# Single-residue replacements in a minibinder against a lactoylglutathione lyase family enzyme

The target is a bacterial catechol 2,3-dioxygenase-like lactoylglutathione lyase family enzyme.

Target sequence: MIDHTGLVVSDFERSKRFYVTALAPIGYAMLAEFPASVTGHTDVAGFGEPPKPDFWISRGTPNQPPIHIAFRVGSRALVEAFYQAAMTAGGRDNGAPGLRPHYHPHYYGAFVLDPDGHNIEAVCHEPG

Starting binder sequence: SQNLNITQLEMLFDPIMNLMPTERTKRALFRHLENYQARQRQSGDGDEEELRRAEEMMARARRALRAMQ

Predicted complex (target, then binder):
């Protein structure tokens, strides 16, 4: 299990709004935010299932190549809800919800690019 | 400048130490921990376990700073 990870975004306020909306359906909330004056470097925000943030964004020059992060969820309905929320939040389509049987028979995933082109996925491995 | 509580300090510790591990961020973290301990001991509101958690974080930050020398 990954304890925590992160990625770098160029427009911190825009990306905060994107992730607040996109990750809410899968039970994530913004649990922490610290400005550069506190960190000594740059603005950061932490997201996760309460009480622990495990996904961080920081303001800066975005990662190159763009980062891919997949969030495992317990149902196909949650994959759908993630996709709709991320698209509503202004994400760019990178793969509508659906089966990817070339991985395995029940792989059900959706992909949306964040404001910097980071590839954000929700995936369910459970049968239908 | 900011008066962080122990929960905020614990949340800040990992991103500084693991995602943004520069000398400047580690010194900022150490300063916040020092300020926290000073406030808690002066006010008399300090939970001994919380003060011990802060001291452990300070020791780890101090070791990391020395490793950058």
């Amino acid at each position: 299990m990954i304890d925590h990870t992160g990625l770098v975004v160029s427009d911190f306020e825009r990306s905060k709004r994107f992730y607040v909306t996109a990750l809410a359906p899968i039970g994530y909330a913004m649990l922490a935010e610290f400005p550069a004056s506190v960190t000594g470097h740059t603005d950061v925000a932490g997201f996760g299932e309460p009480p622990k943030p495990d996904f961080w964004i920081s303001r800066g020059t975005p990662n190159q190549p763009p980062i891919h992060i997949a969030f495992r969820v317990g149902s196909r309905a949650l994959v759908e809800a993630f996709y709709q929320a991320a698209m509503t939040a202004g994400g760019r389509d990178n793969g509508a919800p659906g089966l990817r049987p070339h991985y395995h028979p029940h792989y059900y995933g959706a992909f949306v690019l964040d404001p910097d082109g980071h590839n954000i996925e929700a995936v369910c491995h459970e049968p239908g | 400048s900011q008066n962080l509580n122990i929960t905020q300090l614990e949340m800040l510790f990992d991103p500084i130490m693991n995602l943004m591990p520069t000398e400047r961020t580690k010194r900022a973290l150490f300063r916040h921990l020092e300020n926290y301990q000073a406030r808690q001991r002066q006010s008399g509101d300090g939970d001994e376990e919380e003060l011990r958690r802060a001291e452990e974080m300070m020791a780890r930050a101090r070791r990391a700073l020395r490793a950058m020398q």

All structures and binding effects described here are computed predictions, not measurements.

1. A61T replaces an alanine in helix 3 of the binder that has no stable contact with the target. Relative to the starting sequence, the replacement is predicted to strengthen the association. T61 makes no stable contact either, so the interface contacts do not explain the gain. A61T is carried into the parent sequence, the best design so far, from which each new variant is made.

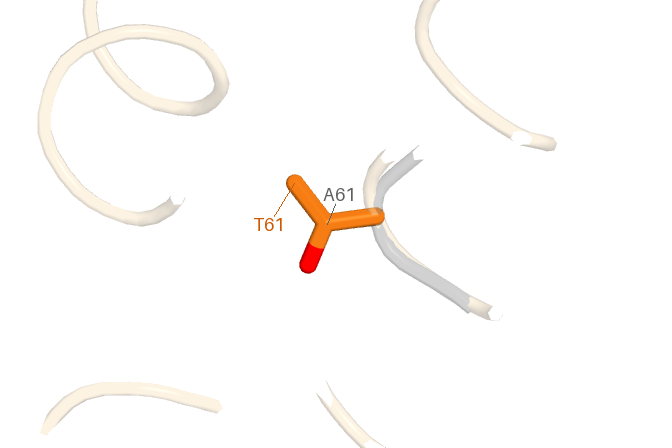
Close-up of A61T, with the old side chain in gray and the new one in orange; target residues, blue in other close-ups, are too distant to be drawn. In every panel, a dashed line is a polar contact in that particular model; only those that persist from model to model count as bonds in the text.

2. P15F replaces a proline in binder helix 1 that rests against target W56. The variant gains a large amount of predicted affinity. F15 keeps W56 and also reaches target V44, both strand residues. Binder N18 and L19 now meet target H4, while binder D14 leaves H4 and is no longer near the like charge of target D3. Binder M20 exchanges target T39 for T42. The phenyl ring probably covers the nonpolar strand surface more fully, and removing a helical proline may help its neighbors settle. P15F is retained.

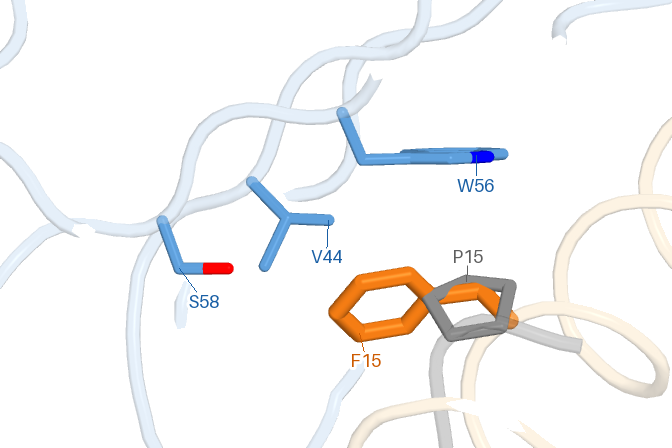
Close-up of P15F with target V44, W56 and S58.

3. L12I changes a helix 1 leucine that lies against target F34 and V38. The variant is expected to bind worse than the parent sequence. I12 keeps both partners and adds target T39, so the loss comes despite an extra contact. Isoleucine branches closer to the backbone, which may suit this site or the helix less well. L12 stays.

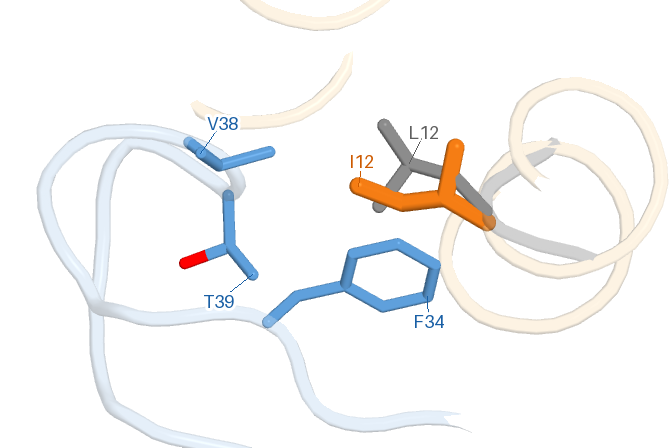
Close-up of L12I with target F34, V38 and T39.

4. L4K places lysine in the binder's N-terminal loop, where leucine only grazes target V38. The result is a large loss of predicted affinity. K4 lies against target F34 and V38. Both are nonpolar, so the likely cost is drawing a charged group partly out of water with no opposite charge to compensate. The replacement is discarded.

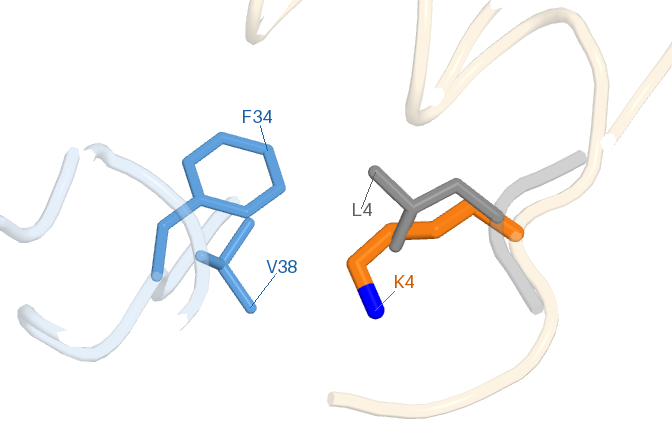
Close-up of L4K with target F34 and V38.

5. T25H alters a helix 2 threonine in marginal contact with target T39 and H41. The variant shows greatly reduced binding in the model. It cannot be placed reliably on the target, so no contacts are assigned to H25. The larger ring may not fit beside this stretch of the target, although that is conjecture without a dependable structure. T25 stays.

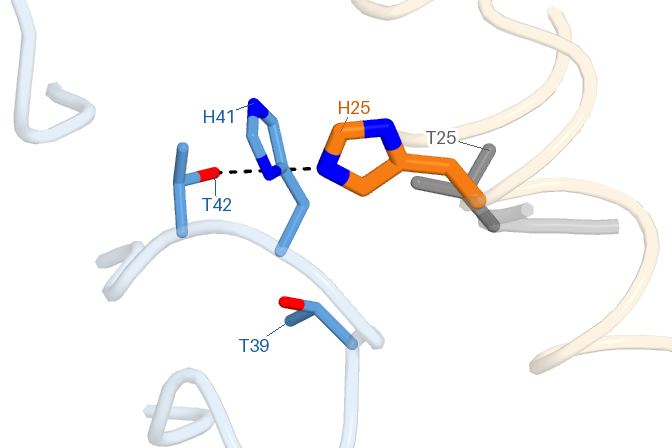
Close-up of T25H with target T39, H41 and T42.

6. M11I replaces a helix 1 methionine that contacts target A32, F34 and P53. Relative to the parent sequence, the computed association is essentially unaltered. I11 keeps F34 and P53 and trades A32 for target W56. The exchange may roughly balance, suggesting that this nonpolar patch accepts more than one side-chain shape. With no clear advantage to the change, M11 is kept.

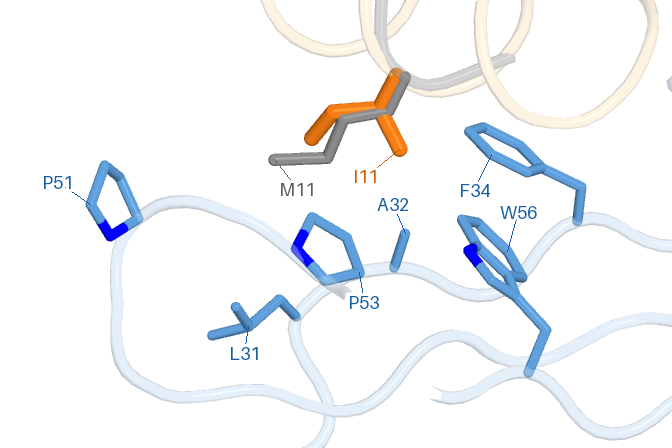
Close-up of M11I with target L31, A32, F34, P51, P53 and W56.

7. A28I enlarges a helix 2 alanine that lightly brushes target V38, T39 and G40. The variant loses predicted affinity. I28 sits against G40; elsewhere, binder M11 gains target L31 and binder M20 loses target T42. Added bulk against the glycine backbone may nudge the binder into a less favorable position. A28 stays.

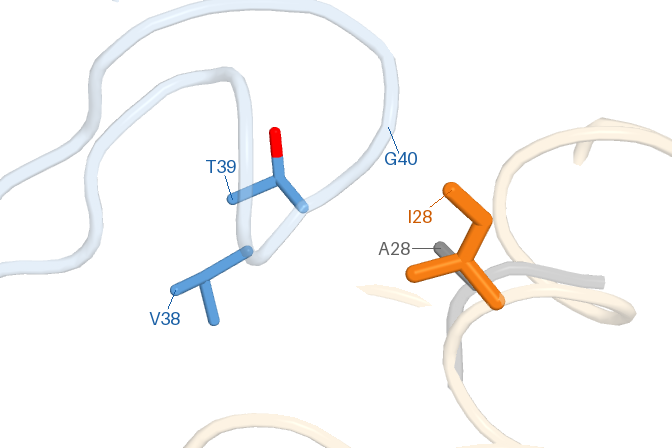
Close-up of A28I with target V38, T39 and G40.

8. H32N replaces a helix 2 histidine that leans on target V38 and hydrogen-bonds to its backbone. The variant is expected to bind better than the parent sequence. N32 preserves the hydrogen bond without the packing. In the binder's N-terminal loop, Q2 gains target P35 and L4 gains target F34, while binder M20 loses target T42. The smaller amide plausibly supplies the same polar link while letting the N-terminal loop settle against the target. H32N joins the parent sequence.

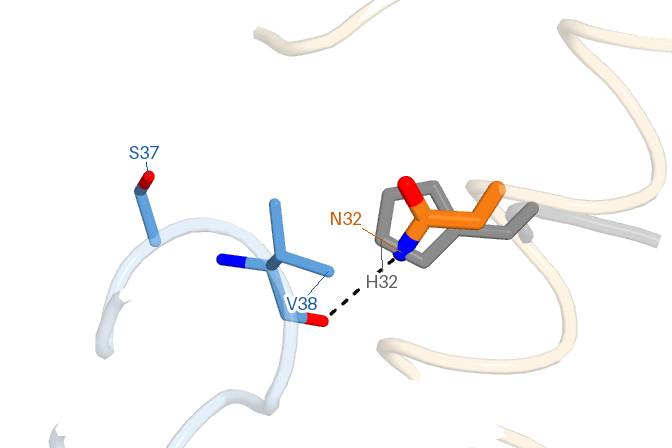
Close-up of H32N with target S37 and V38.

9. F15Y adds a hydroxyl to the helix 1 ring that covers target V44 and W56. The outcome is a loss of predicted affinity. Y15 has the same partners, and binder L12 additionally meets target T39. Since the ring contacts survive, the penalty may come from fitting a polar hydroxyl into a largely nonpolar site. F15 stays.

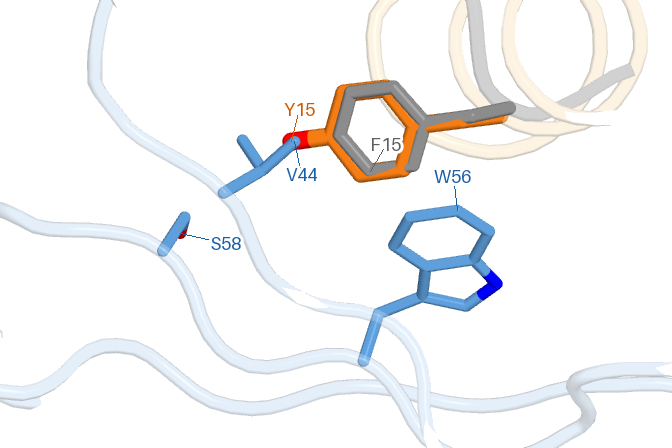
Close-up of F15Y with target V44, W56 and S58.

10. L4V shortens the loop leucine, which in the current parent sequence rests on target F34. The variant shows reduced binding in the model. V4 scarcely reaches F34, and binder Q2 loses target P35. Together with L4K, this suggests that the position needs both a nonpolar side chain and enough length to hold the loop against the target. L4 is kept.

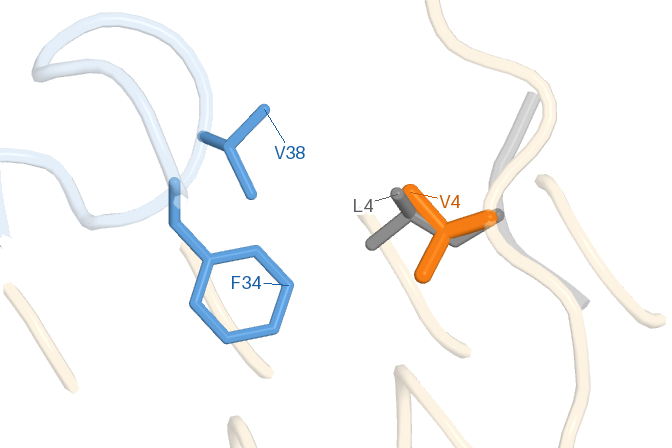
Close-up of L4V with target F34 and V38.

11. L12F puts an aromatic ring in place of the helix 1 leucine that contacts target F34 and V38. Relative to the parent sequence, it weakens the predicted association. F12 touches both residues and target T39. Binder R24 gains target H41, but binder M11 loses F34. The ring may crowd its neighbor, and, as with L12I, shape appears to matter more than added contact. The replacement is not adopted.

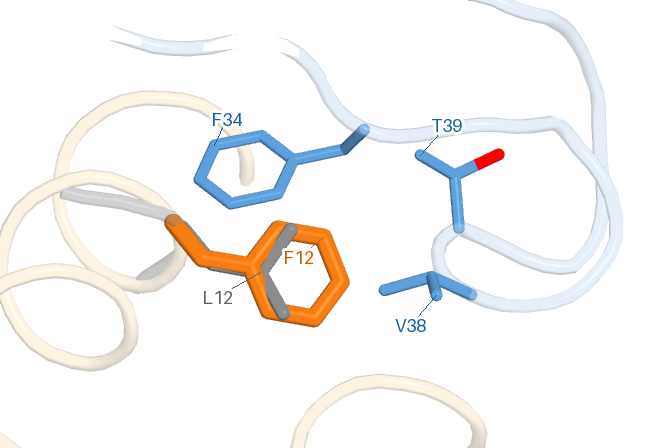
Close-up of L12F with target F34, V38 and T39.

12. N18V replaces a helix 1 asparagine that lies against target H4. The variant loses computed affinity. V18 still contacts H4, so the contacts offer no explanation. A polar amide may suit the histidine better, or the β-branched valine may be less comfortable in the helix. N18 stays.

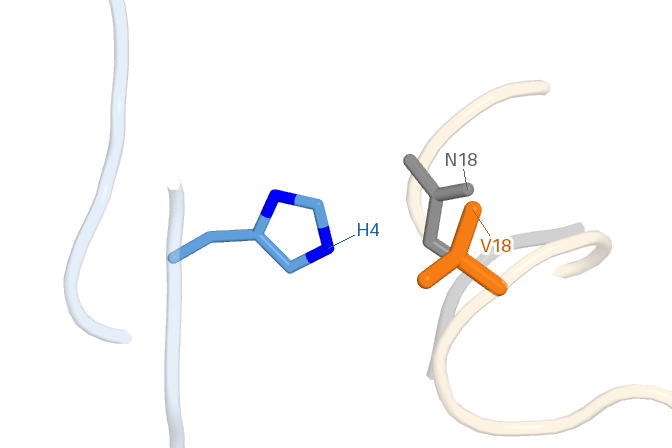
Close-up of N18V with target H4.

13. F15I substitutes a branched aliphatic side chain for the helix 1 ring on target V44 and W56. The variant is expected to bind far worse than the parent sequence. I15 keeps W56 but contacts target F34 instead of V44. Binder L12 and I16 gain target T39, and binder T25 gains target H41. Meanwhile, binder M11 loses target A32, and binder N18 and L19 both lose target H4. These scattered changes suggest that helix 1 sits differently without the ring. F15 is kept.

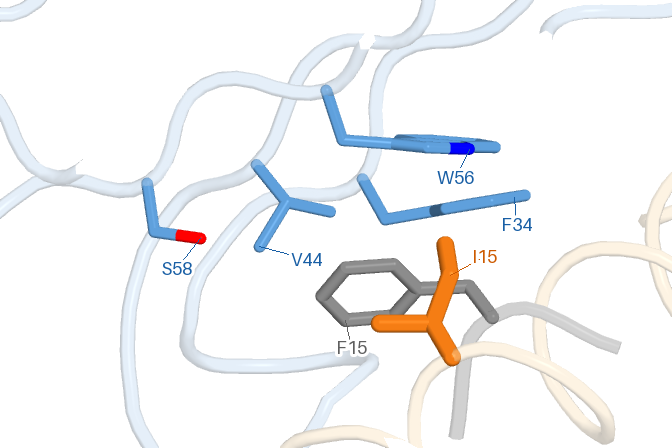
Close-up of F15I with target F34, V44, W56 and S58.

14. F15R introduces arginine at the same position, where phenylalanine spans target V44 and W56. The result is a large drop in predicted affinity. R15 retains only W56. As with F15I, binder L12 and I16 gain target T39, while the contacts of M11 with target A32 and of N18 and L19 with target H4 disappear. The shared pattern points to loss of the ring as a cause, and the charge is probably also ill-suited to this surface. The parent sequence is unchanged.

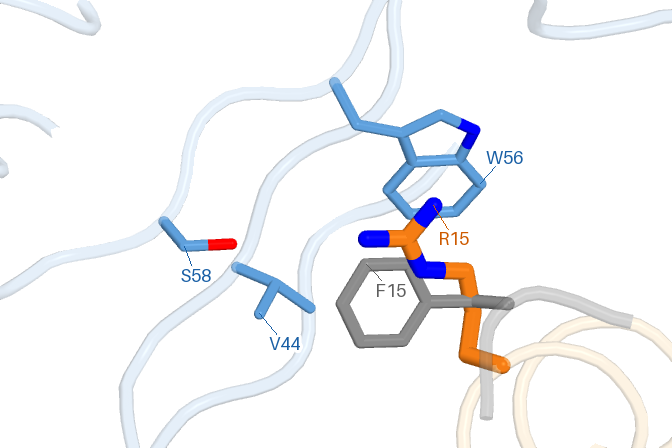
Close-up of F15R with target V44, W56 and S58.

15. Q8F replaces a helix 1 glutamine that only skims target F34. The variant shows sharply reduced binding in the model. F8 presses against target F34 and V38, while binder Q2 loses both target P35 and V38. The ring appears to compete with the binder's own N-terminal loop for the same surface. Q8 stays.

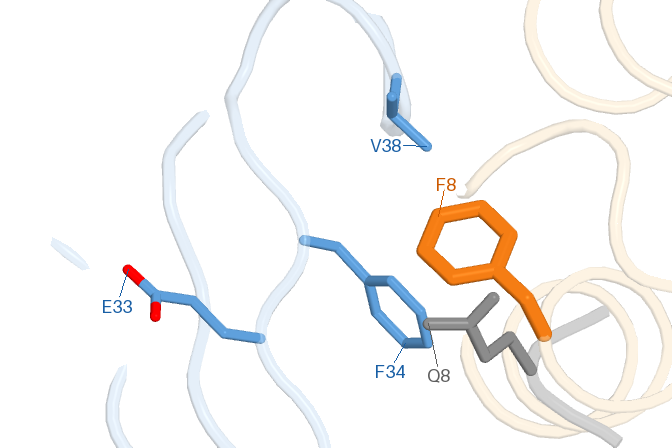
Close-up of Q8F with target E33, F34 and V38.

16. L12R exchanges the helix 1 leucine on target F34 and V38 for arginine. Relative to the parent sequence, it greatly weakens the predicted association. The model finds no reliable bound arrangement, so the new contacts are unknown. A long, charged side chain is probably incompatible with this nonpolar site, where even isoleucine and phenylalanine fall short of leucine. L12 is kept.

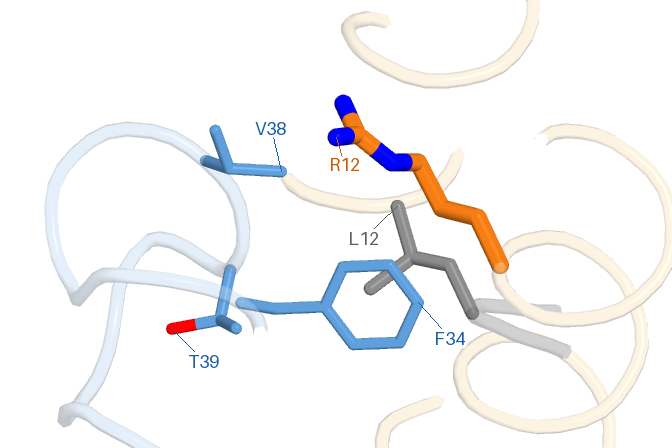
Close-up of L12R with target F34, V38 and T39.

17. L19T replaces a helix 1 leucine that contacts target H4 and W56. The variant loses predicted affinity. T19 no longer reaches W56 and has only slight contact with H4, and binder M11 loses target A32. Threonine is probably too short to bridge the two target rings. L19 stays.

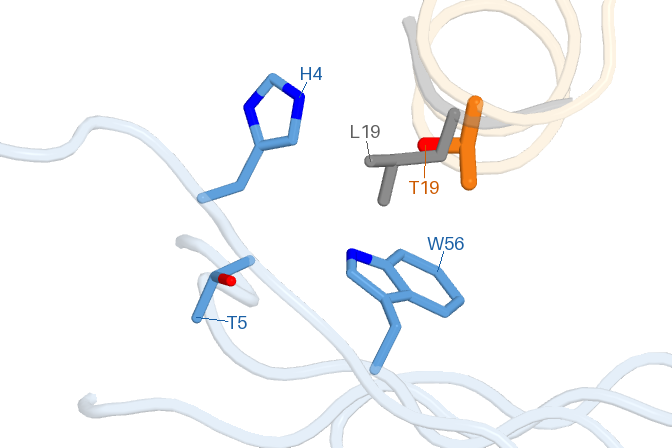
Close-up of L19T with target H4, T5 and W56.

18. L19A changes the same leucine, against target H4 and W56, to alanine. The outcome is a loss of predicted affinity. A19 just brushes H4 and misses W56. Alanine is nonpolar and favors helices, so insufficient reach is the simplest explanation common to this variant and L19T. The replacement is not carried forward.

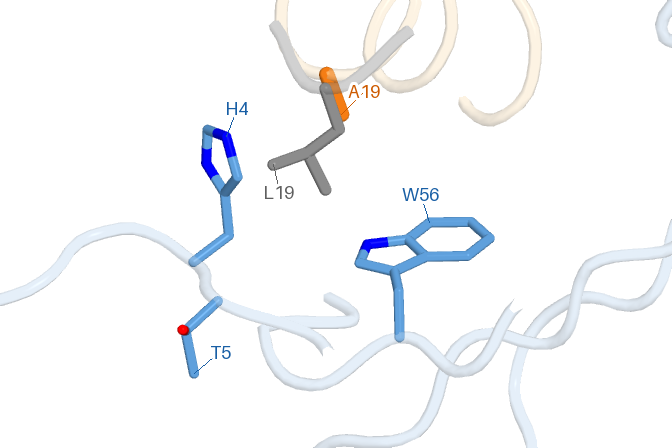
Close-up of L19A with target H4, T5 and W56.

The best design overall is P15F+H32N+A61T. It is predicted to bind far better than the starting sequence, and its interface is modelled with confidence.

Final binder sequence: SQNLNITQLEMLFDFIMNLMPTERTKRALFRNLENYQARQRQSGDGDEEELRRAEEMMARTRRALRAMQ

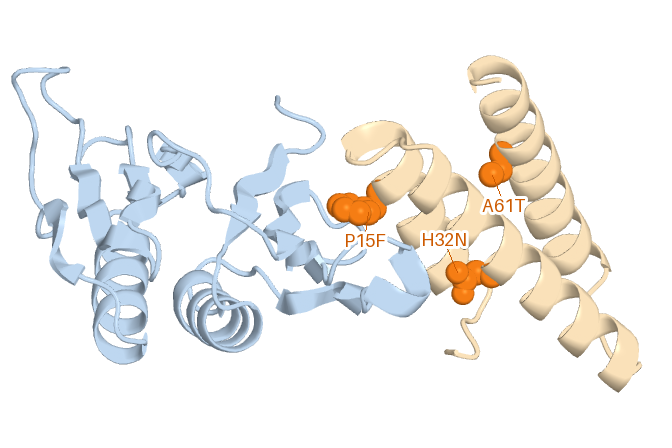
The whole final complex, with the target in pale blue, the binder in pale orange and the side chains changed by P15F+H32N+A61T as orange spheres.

The predictions favor a binder whose helix 1 presents a closely fitted nonpolar face to the target. Position 15 does best with phenylalanine, covering target V44 and W56; tyrosine is poorer, and proline, isoleucine and arginine are much poorer. Leucine is the preferred residue among those tried at position 12, against target F34 and V38, at position 19, across target H4 and W56, and at loop position 4, against target F34. Position 11 appears more tolerant: methionine contacts target L31, A32, F34 and P53 in the final design, and isoleucine fares about as well in the one comparison made.

Around this core, the predictions favor compact polar side chains: asparagine at position 32, hydrogen-bonded to the backbone of target V38, and asparagine at position 18, beside target H4. The final model also has binder S1 hydrogen-bonded to target S37, Q2 against target P35 and V38, M20 against target H41 and R24 against target G40, although no variant tests these positions directly. Threonine is favored over alanine at binder position 61 for reasons the contacts do not reveal.

The predictions argue against positive charge at binder positions 4, 12 and 15, shorter side chains at 4 and 19, and bulkier ones at 8, 25 and 28. Contact should not be added for its own sake: every variant that gains a contact with target T39 has lower predicted affinity, though that contact may be a sign of poor fit rather than its cause.